The target is the cytotoxic translational repressor of a toxin-antitoxin stability system from Methanomicrobiales, or possibly one domain of it.

Target sequence: MKVNIDRRALQYVNDLPEKDRRIVKQHLLKLEDPYTAPDVELLQNGHCRMHIAHSYTAFFDVMPGGIVNILEVMTIEEAHKRYKRFGK

Starting binder sequence: SYEEEAEMLVEMAKELLKMFNKLVKFMEEHPHHNHRQHVLLMLYNVKMLLSAMKSIAKKIGHEEVKKYIKKLEEAKKYLEKKLQ

Folding the sequences together gives this model.
């Protein structure tokens, strides 16, 4: 599948320390196959999330036509604060 | 047009079934992993595509749409059994 990433999410990833940046990018590439990607979850609102290296969360959508859209990347702590109401 | 929509939905079904077959192979190769979230995500998308294809099938006769509805129903049953 084709993986797209929101401009702001890409900037966040590119601004990470080198080690974290490399690890996050490697995991985001696994969303070329979201149905076998590690640590993914379907949320109640139809969006998906992936936990990365016990430190980061990526939010993404699986679109008809073979497209994955990465919407946001943040720390797990930030995700808990921001999206607690979406069923964790 | 309905014919253009039907052709688009058939191509989407082909892609989704390819991903389904990869998931089945992945689960067979990793039988001790927890695949519940992968199965739930695939089932969600299979159900959404089935709904759209069934809607177009009511409006026009289209042999490829009917064919892929059957294939997606089989995938749906497989995925539902995996969640039991």
């Amino acid at each position: 599948m084709k993986v797209n990433i929101d401009r702001r999410a890409l900037q966040y990833v590119n601004d990470l320390p080198e080690k974290d940046r490399r690890i996050v990018k490697q995991h985001l590439l696994k969303l070329e196959d979201p149905y076998t990607a590690p640590d993914v979850e379907l949320l109640q609102n139809g969006h998906c999330r992936m936990h990365i290296a016990h430190s980061y969360t990526a939010f993404f959508d699986v679109m008809p036509g073979g497209i994955v859209n990465i919407l946001e990347v943040m720390t797990i702590e930030e995700a808990h604060k921001r999206y607690k109401r979406f069923g964790k | 047009s309905y014919e253009e929509e039907a052709e688009m939905l058939v191509e989407m079904a082909k892609e989704l079934l390819k991903m389904f077959n990869k998931l089945v192979k992945f689960m067979e190769e990793h039988p001790h992993h927890n695949h519940r979230q992968h199965v739930l995500l695939m089932l969600y998308n299979v159900k959404m595509l089935l709904s759209a294809m069934k809607s177009i099938a009511k409006k026009i006769g289209h042999e490829e749409v009917k064919k892929y509805i059957k294939k997606l129903e089989e995938a749906k049953k497989y995925l539902e059994k995996k969640l039991q």

All structures and binding outcomes here are computed predictions, with no experiment behind them.

## Variant 1

Problem: Is predicted binding diminished when the starting binder takes L41G and M42I, both in helix 2?

Solution: Yes, greatly. Binder L41 originally packs against target P34, Y35, C48 and V62, and binder M42 against Y35. The variant has no reliable bound pose. Glycine removes a hydrophobic side chain and favors helices poorly, a likely cause, though M42I may contribute.

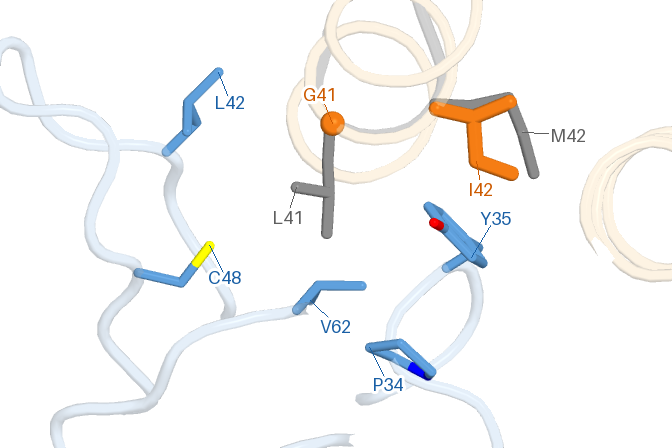
L41G and M42I laid onto the earlier pose near target P34, Y35, C48 and V62, with old side chains gray, new ones orange and target residues blue. Each close-up shows one of several predicted models, with close polar atoms joined by dashes; a bond that most other predictions lack is treated as absent in the text.

## Variant 2

Problem: True or false: M12L in helix 1, with L41Y, makes the binder a weaker predicted binder.

Solution: True, much weaker. In the starting design, binder M12 lies against target P64 and G65, but the variant cannot be placed with confidence. Tyrosine may be too bulky for the space L41 fills, and branched leucine may fit less well than flexible methionine.

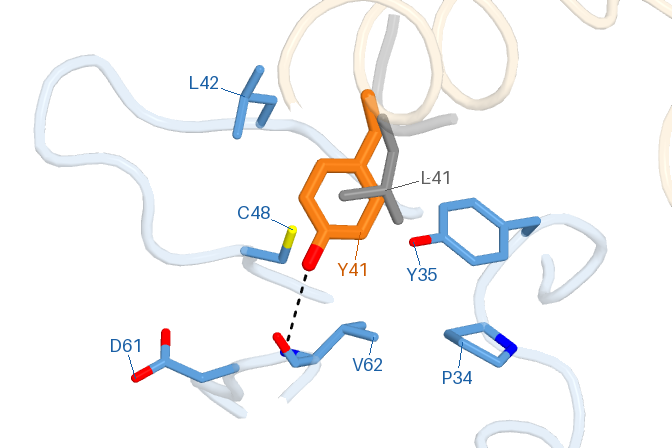
L41Y beside target P34, Y35, C48 and V62.

## Variant 3

Problem: What do K22N and H38L do to predicted affinity?

Solution: They lower it sharply, leaving the pose uncertain. Binder K22 only grazes target D33 and T36, whereas binder H38 packs against target Y35 and T36 and hydrogen-bonds to the A37 backbone. Leucine's side chain cannot form such a bond, making H38L the likelier cause.

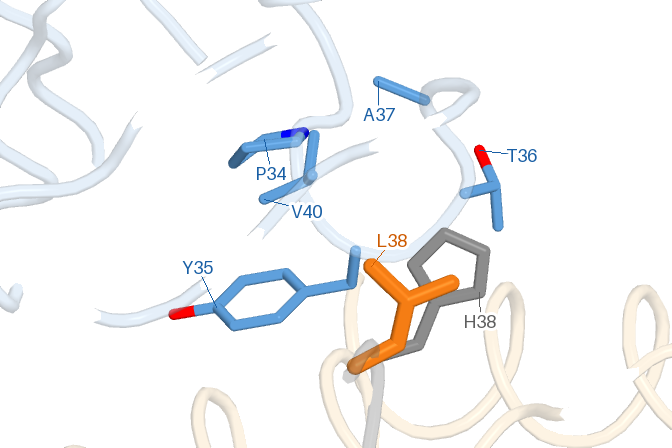
H38L beside target Y35, T36 and A37.

## Variant 4

Problem: Is modelled binding diminished in the variant with L41S and N45F?

Solution: Yes, severely, and no dependable pose emerges. Serine is small and polar where leucine supplies hydrophobic packing. Phenylalanine cannot reproduce the hydrogen bond from binder N45 to target Y35. Either loss could matter.

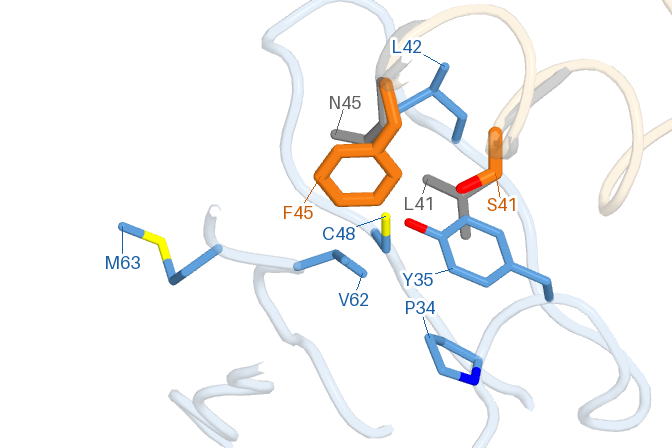
L41S and N45F laid onto the earlier pose near target Y35, C48, V62 and M63.

## Variant 5

Problem: True or false: L40S with L41A weakens predicted binding.

Solution: True, by a wide margin, and the binder finds no convincing placement. Binder L40 only brushes target L42, so suspicion falls on L41A. Alanine suits a helix but is probably too short to fill leucine's place.

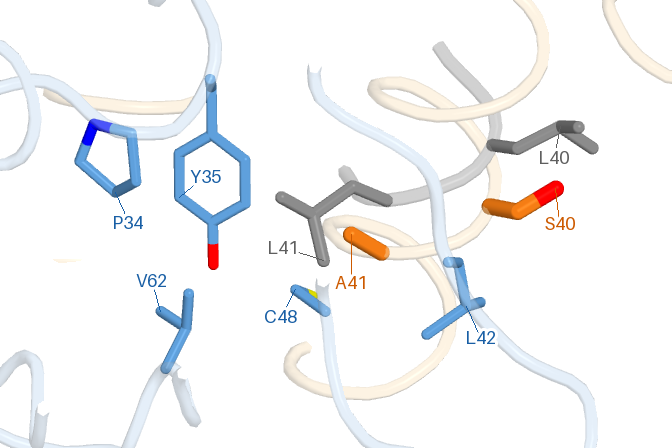
L40S and L41A near target Y35, L42, C48 and V62.

## Variant 6

Problem: What happens to expected affinity with E15D and L41A?

Solution: It falls steeply, again without a reliable pose. Binder E15 has only glancing contact with target M1 and G66. L41A now fares badly with two different partners, which strengthens the inference that leucine's packing matters.

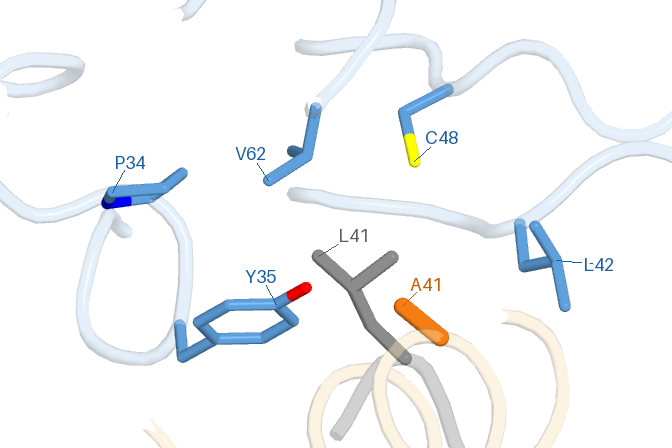
L41A beside target P34, Y35, C48 and V62.

## Variant 7

Problem: Is predicted binding diminished by L23S and F26T in helix 1?

Solution: Yes, diminished. Binder T26 still packs against target T36, as F26 does. Binder S23 keeps leucine's faint contact with target Y35 but loses that with T36. Both replacements are smaller and more polar, so they may bury less surface or support the helix less well.

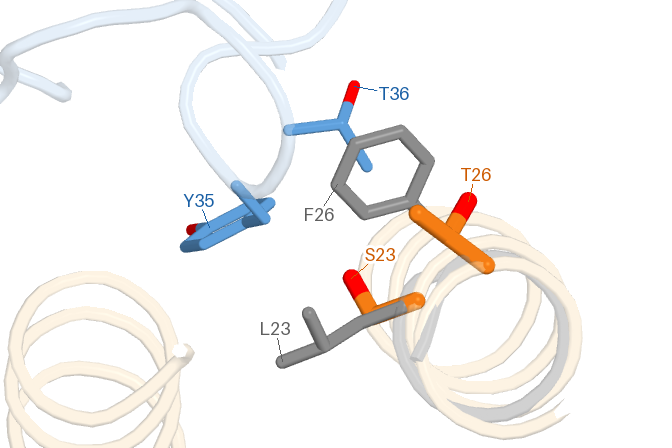
L23S and F26T beside target Y35 and T36.

## Variant 8

Problem: True or false: the L23M and L41F variant is expected to bind more weakly.

Solution: True, far more weakly, with no trustworthy pose. L23M is a mild change at the interface's edge. Phenylalanine keeps binder position 41 hydrophobic, which suggests that size and shape matter there too. The starting design remains the best design so far.

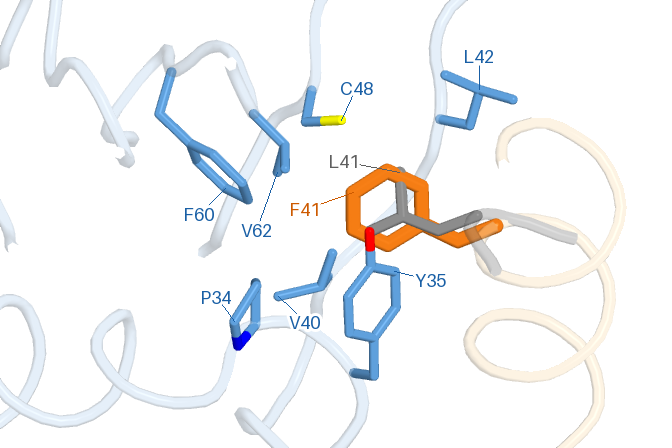
L41F among target P34, Y35, C48, F60 and V62.

## Variant 9

Problem: What do M19R in helix 1 and K67E in helix 3 do to predicted affinity?

Solution: They raise it, and both carry forward in the best design so far. Binder R19 packs against target M1 and Y35, as methionine does, and brings a positive charge near acidic target E32 and D33, which may help. Binder position 67 makes no steady target contact before or after. Neither mutation is tested alone.

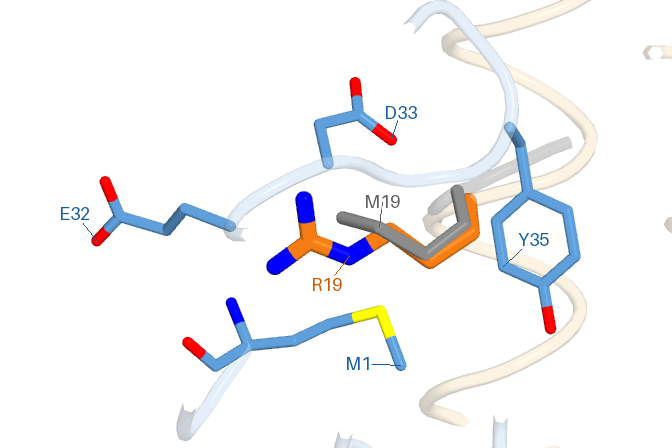
M19R beside target M1, E32, D33 and Y35.

## Variant 10

Problem: Is modelled binding diminished when F26H and M48K are added to variant 9?

Solution: No, it is enhanced, and this becomes the best design so far. Binder H26 keeps the packing against target T36, while binder position 48, in helix 2, has no lasting target contact either way. Elsewhere, binder H38 gains a hydrogen bond to the target Y35 backbone, and binder N45 gains one to the V62 backbone. These may explain the improvement, but which mutation brings them about is unclear.

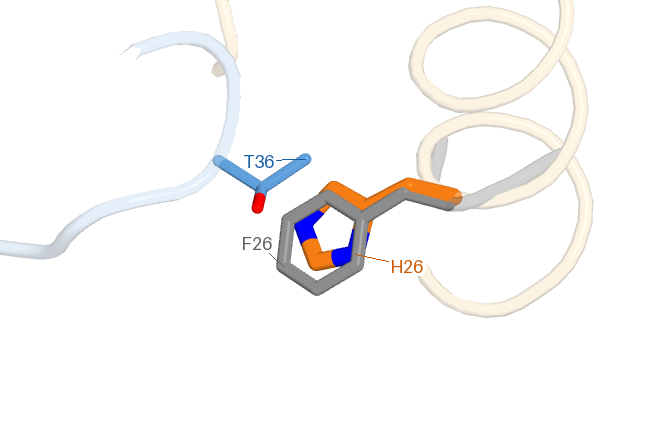
F26H beside target T36.

## Variant 11

Problem: True or false: H26T with L41V makes variant 10 a weaker predicted binder.

Solution: True, markedly weaker. Binder V41 still meets target Y35, C48 and V62, but trades P34 for L42. Binder T26 only skims target T36, and binder H38 loses its bond to the target Y35 backbone. The shorter side chains seem to seat the binder less well.

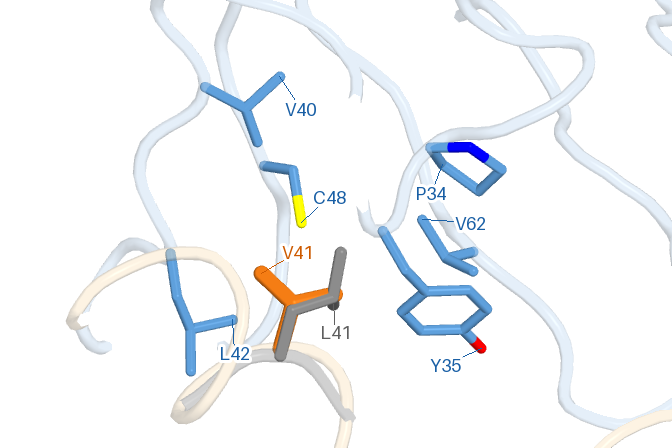
L41V beside target P34, Y35, L42, C48 and V62.

## Variant 12

Problem: What do E15T and L16Y do to the expected affinity of variant 10?

Solution: They lower it greatly, and the pose becomes uncertain. In variant 10, binder E15 rests against target G66, and binder L16 against target Y35 and P64. Tyrosine may crowd that space, while threonine shortens the reach toward G66.

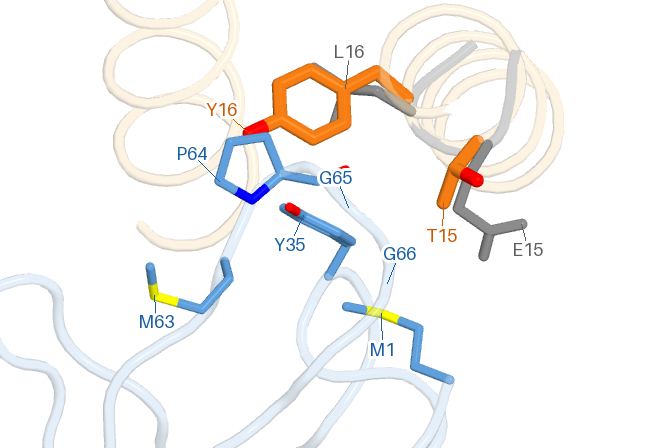
E15T and L16Y laid onto the earlier pose near target Y35, P64 and G66.

## Variant 13

Problem: Is predicted binding diminished by R19I and M42Y?

Solution: Yes, heavily, compared with variant 10. Binder I19 keeps target Y35 but loses M1, and carries no charge. Binder Y42 still packs against Y35, yet binder N45 loses its packing against target P64 and its bond to the V62 backbone. The larger ring may displace helix 2.

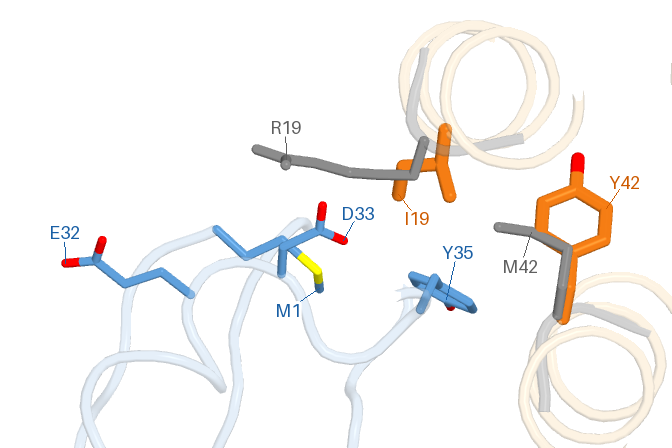
R19I and M42Y near target M1, D33 and Y35.

## Variant 14

Problem: True or false: Q37N with M42E weakens modelled binding.

Solution: True, drastically, and no credible pose remains. In variant 10, binder Q37 packs against target E41 and hydrogen-bonds to the target L42 backbone, which shorter asparagine may not reach. M42E also puts a charge where methionine covers target Y35, probably an unfavorable exchange.

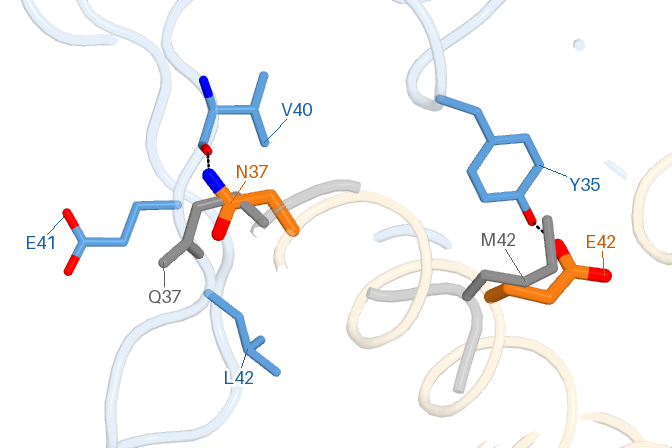
Q37N and M42E near target Y35, E41 and L42.

## Variant 15

Problem: How do Q37E and L40M change predicted affinity?

Solution: They lower it, so variant 10 stays the best design so far. Binder E37 keeps the bond to the target L42 backbone but sets a negative charge near target E41, suggesting repulsion. Binder M40, like leucine, hardly meets target L42. Binder N45 also loses its bond to the target V62 backbone.

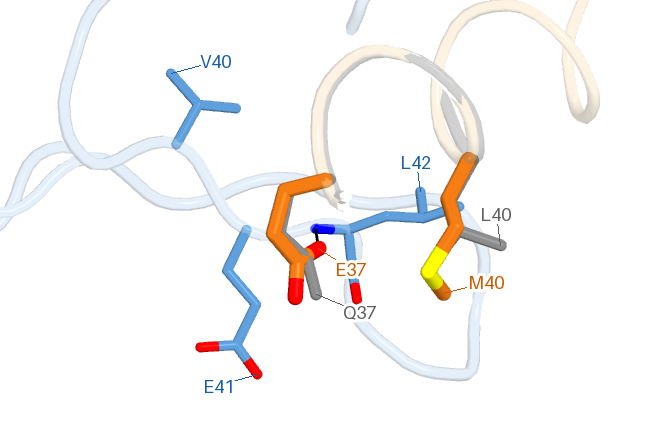
Q37E and L40M near target V40, E41 and L42.

## Variant 16

Problem: Is expected binding diminished when variant 10 takes M8K and H26F?

Solution: No, it is enhanced, and both carry forward in the best design so far. The restored binder F26 packs against target T36, as histidine does. Binder position 8, in helix 1, has no steady target contact before or after, and binder H38 loses its bond to the target Y35 backbone. The contacts do not explain this gain.

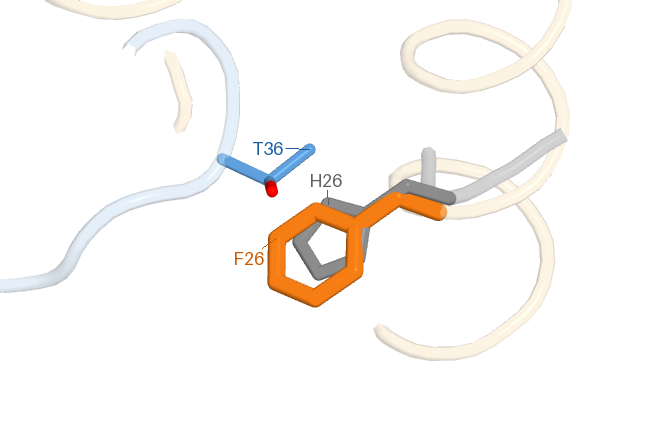
H26F beside target T36.

## Variant 17

Problem: True or false: L40F with Y44W makes variant 16 a weaker predicted binder.

Solution: True, it becomes weaker. Binder F40 packs against target L42, which leucine only brushes, and binder W44 keeps tyrosine's contacts with target L42 and G46. The contacts give no clear reason for the decline, but added bulk brings no benefit in this pairing.

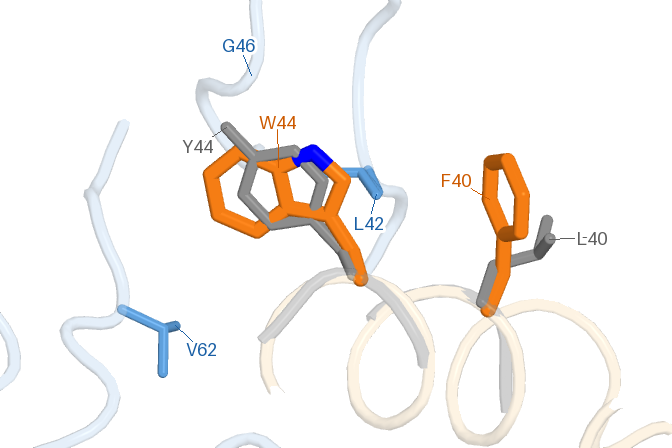
L40F and Y44W near target L42, G46 and V62.

## Variant 18

Problem: What do L41W and Y44M do to the modelled affinity of variant 16?

Solution: They reduce it sharply, with no settled pose. Tryptophan probably overfills the site lined by target P34, Y35, C48 and V62. Y44M also removes the binder ring that lies against target L42 and G46.

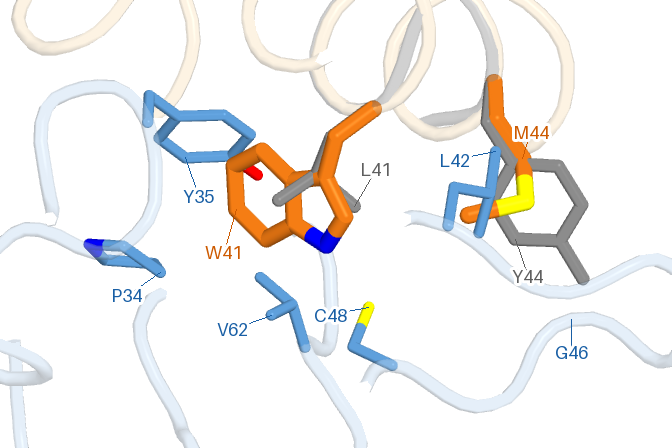
L41W and Y44M laid onto the earlier pose near target Y35, L42, G46 and V62.

## Variant 19

Problem: Is predicted binding diminished by Q37L and L41I?

Solution: Yes, far below variant 16, and the pose is unreliable. Leucine lacks the amide with which binder Q37 can bond to the target L42 backbone. Isoleucine matches the size of binder L41 but branches nearer the backbone, which may spoil the fit. The two effects cannot be separated.

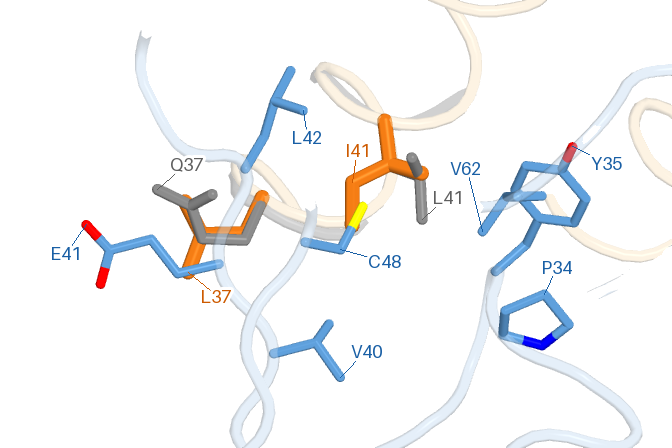
Q37L and L41I near target Y35, E41, L42 and V62.

## What the predictions favor

The best design overall is variant 16, with M8K, M19R, M48K and K67E relative to the start. It has a confidently modelled interface and far better predicted binding.

Final binder sequence: SYEEEAEKLVEMAKELLKRFNKLVKFMEEHPHHNHRQHVLLMLYNVKKLLSAMKSIAKKIGHEEVKEYIKKLEEAKKYLEKKLQ

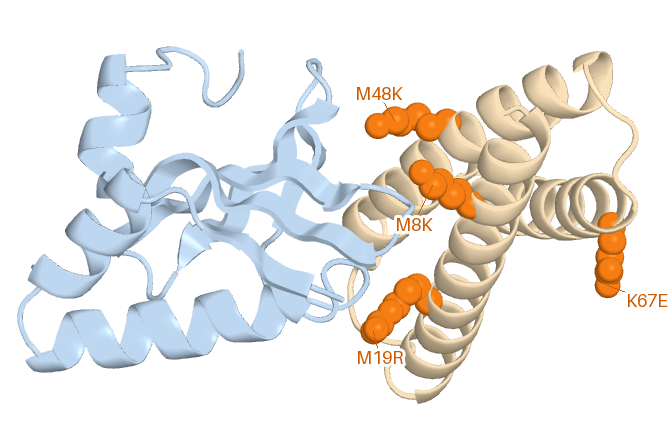
The final complex, with the target pale blue, the binder pale orange and side chains that differ from the start as orange spheres.

Binder helix 2 carries the center of the interface. The predictions favor leucine at 41, against target P34, Y35, C48 and V62. Every variant replacing it fares far worse, although each carries a second mutation. Around it, they favor binder Q37, H38 and N45 for hydrogen bonds to the target backbone at L42, A37 and V62, respectively, with N45 also bonding to Y35. Binder M42 covers target Y35, and binder Y44 lies against target L42 and G46.

On helix 1, the favored design keeps hydrophobic M12 against target P64 and G65, L16 against Y35, and a ring at 26 against T36. Binder R19 and K22 form salt bridges with target D33 in the final model. Charged residues at binder positions 8, 48 and 67 accompany the gains without steady target contact.

The predictions argue against shrinking, enlarging or rebranching binder L41, replacing the hydrogen-bonding side chains with hydrophobic ones, and placing negative charge near target E41. Larger aromatics at binder positions 16, 40, 42 and 44 also appear only in variants with weaker predicted binding.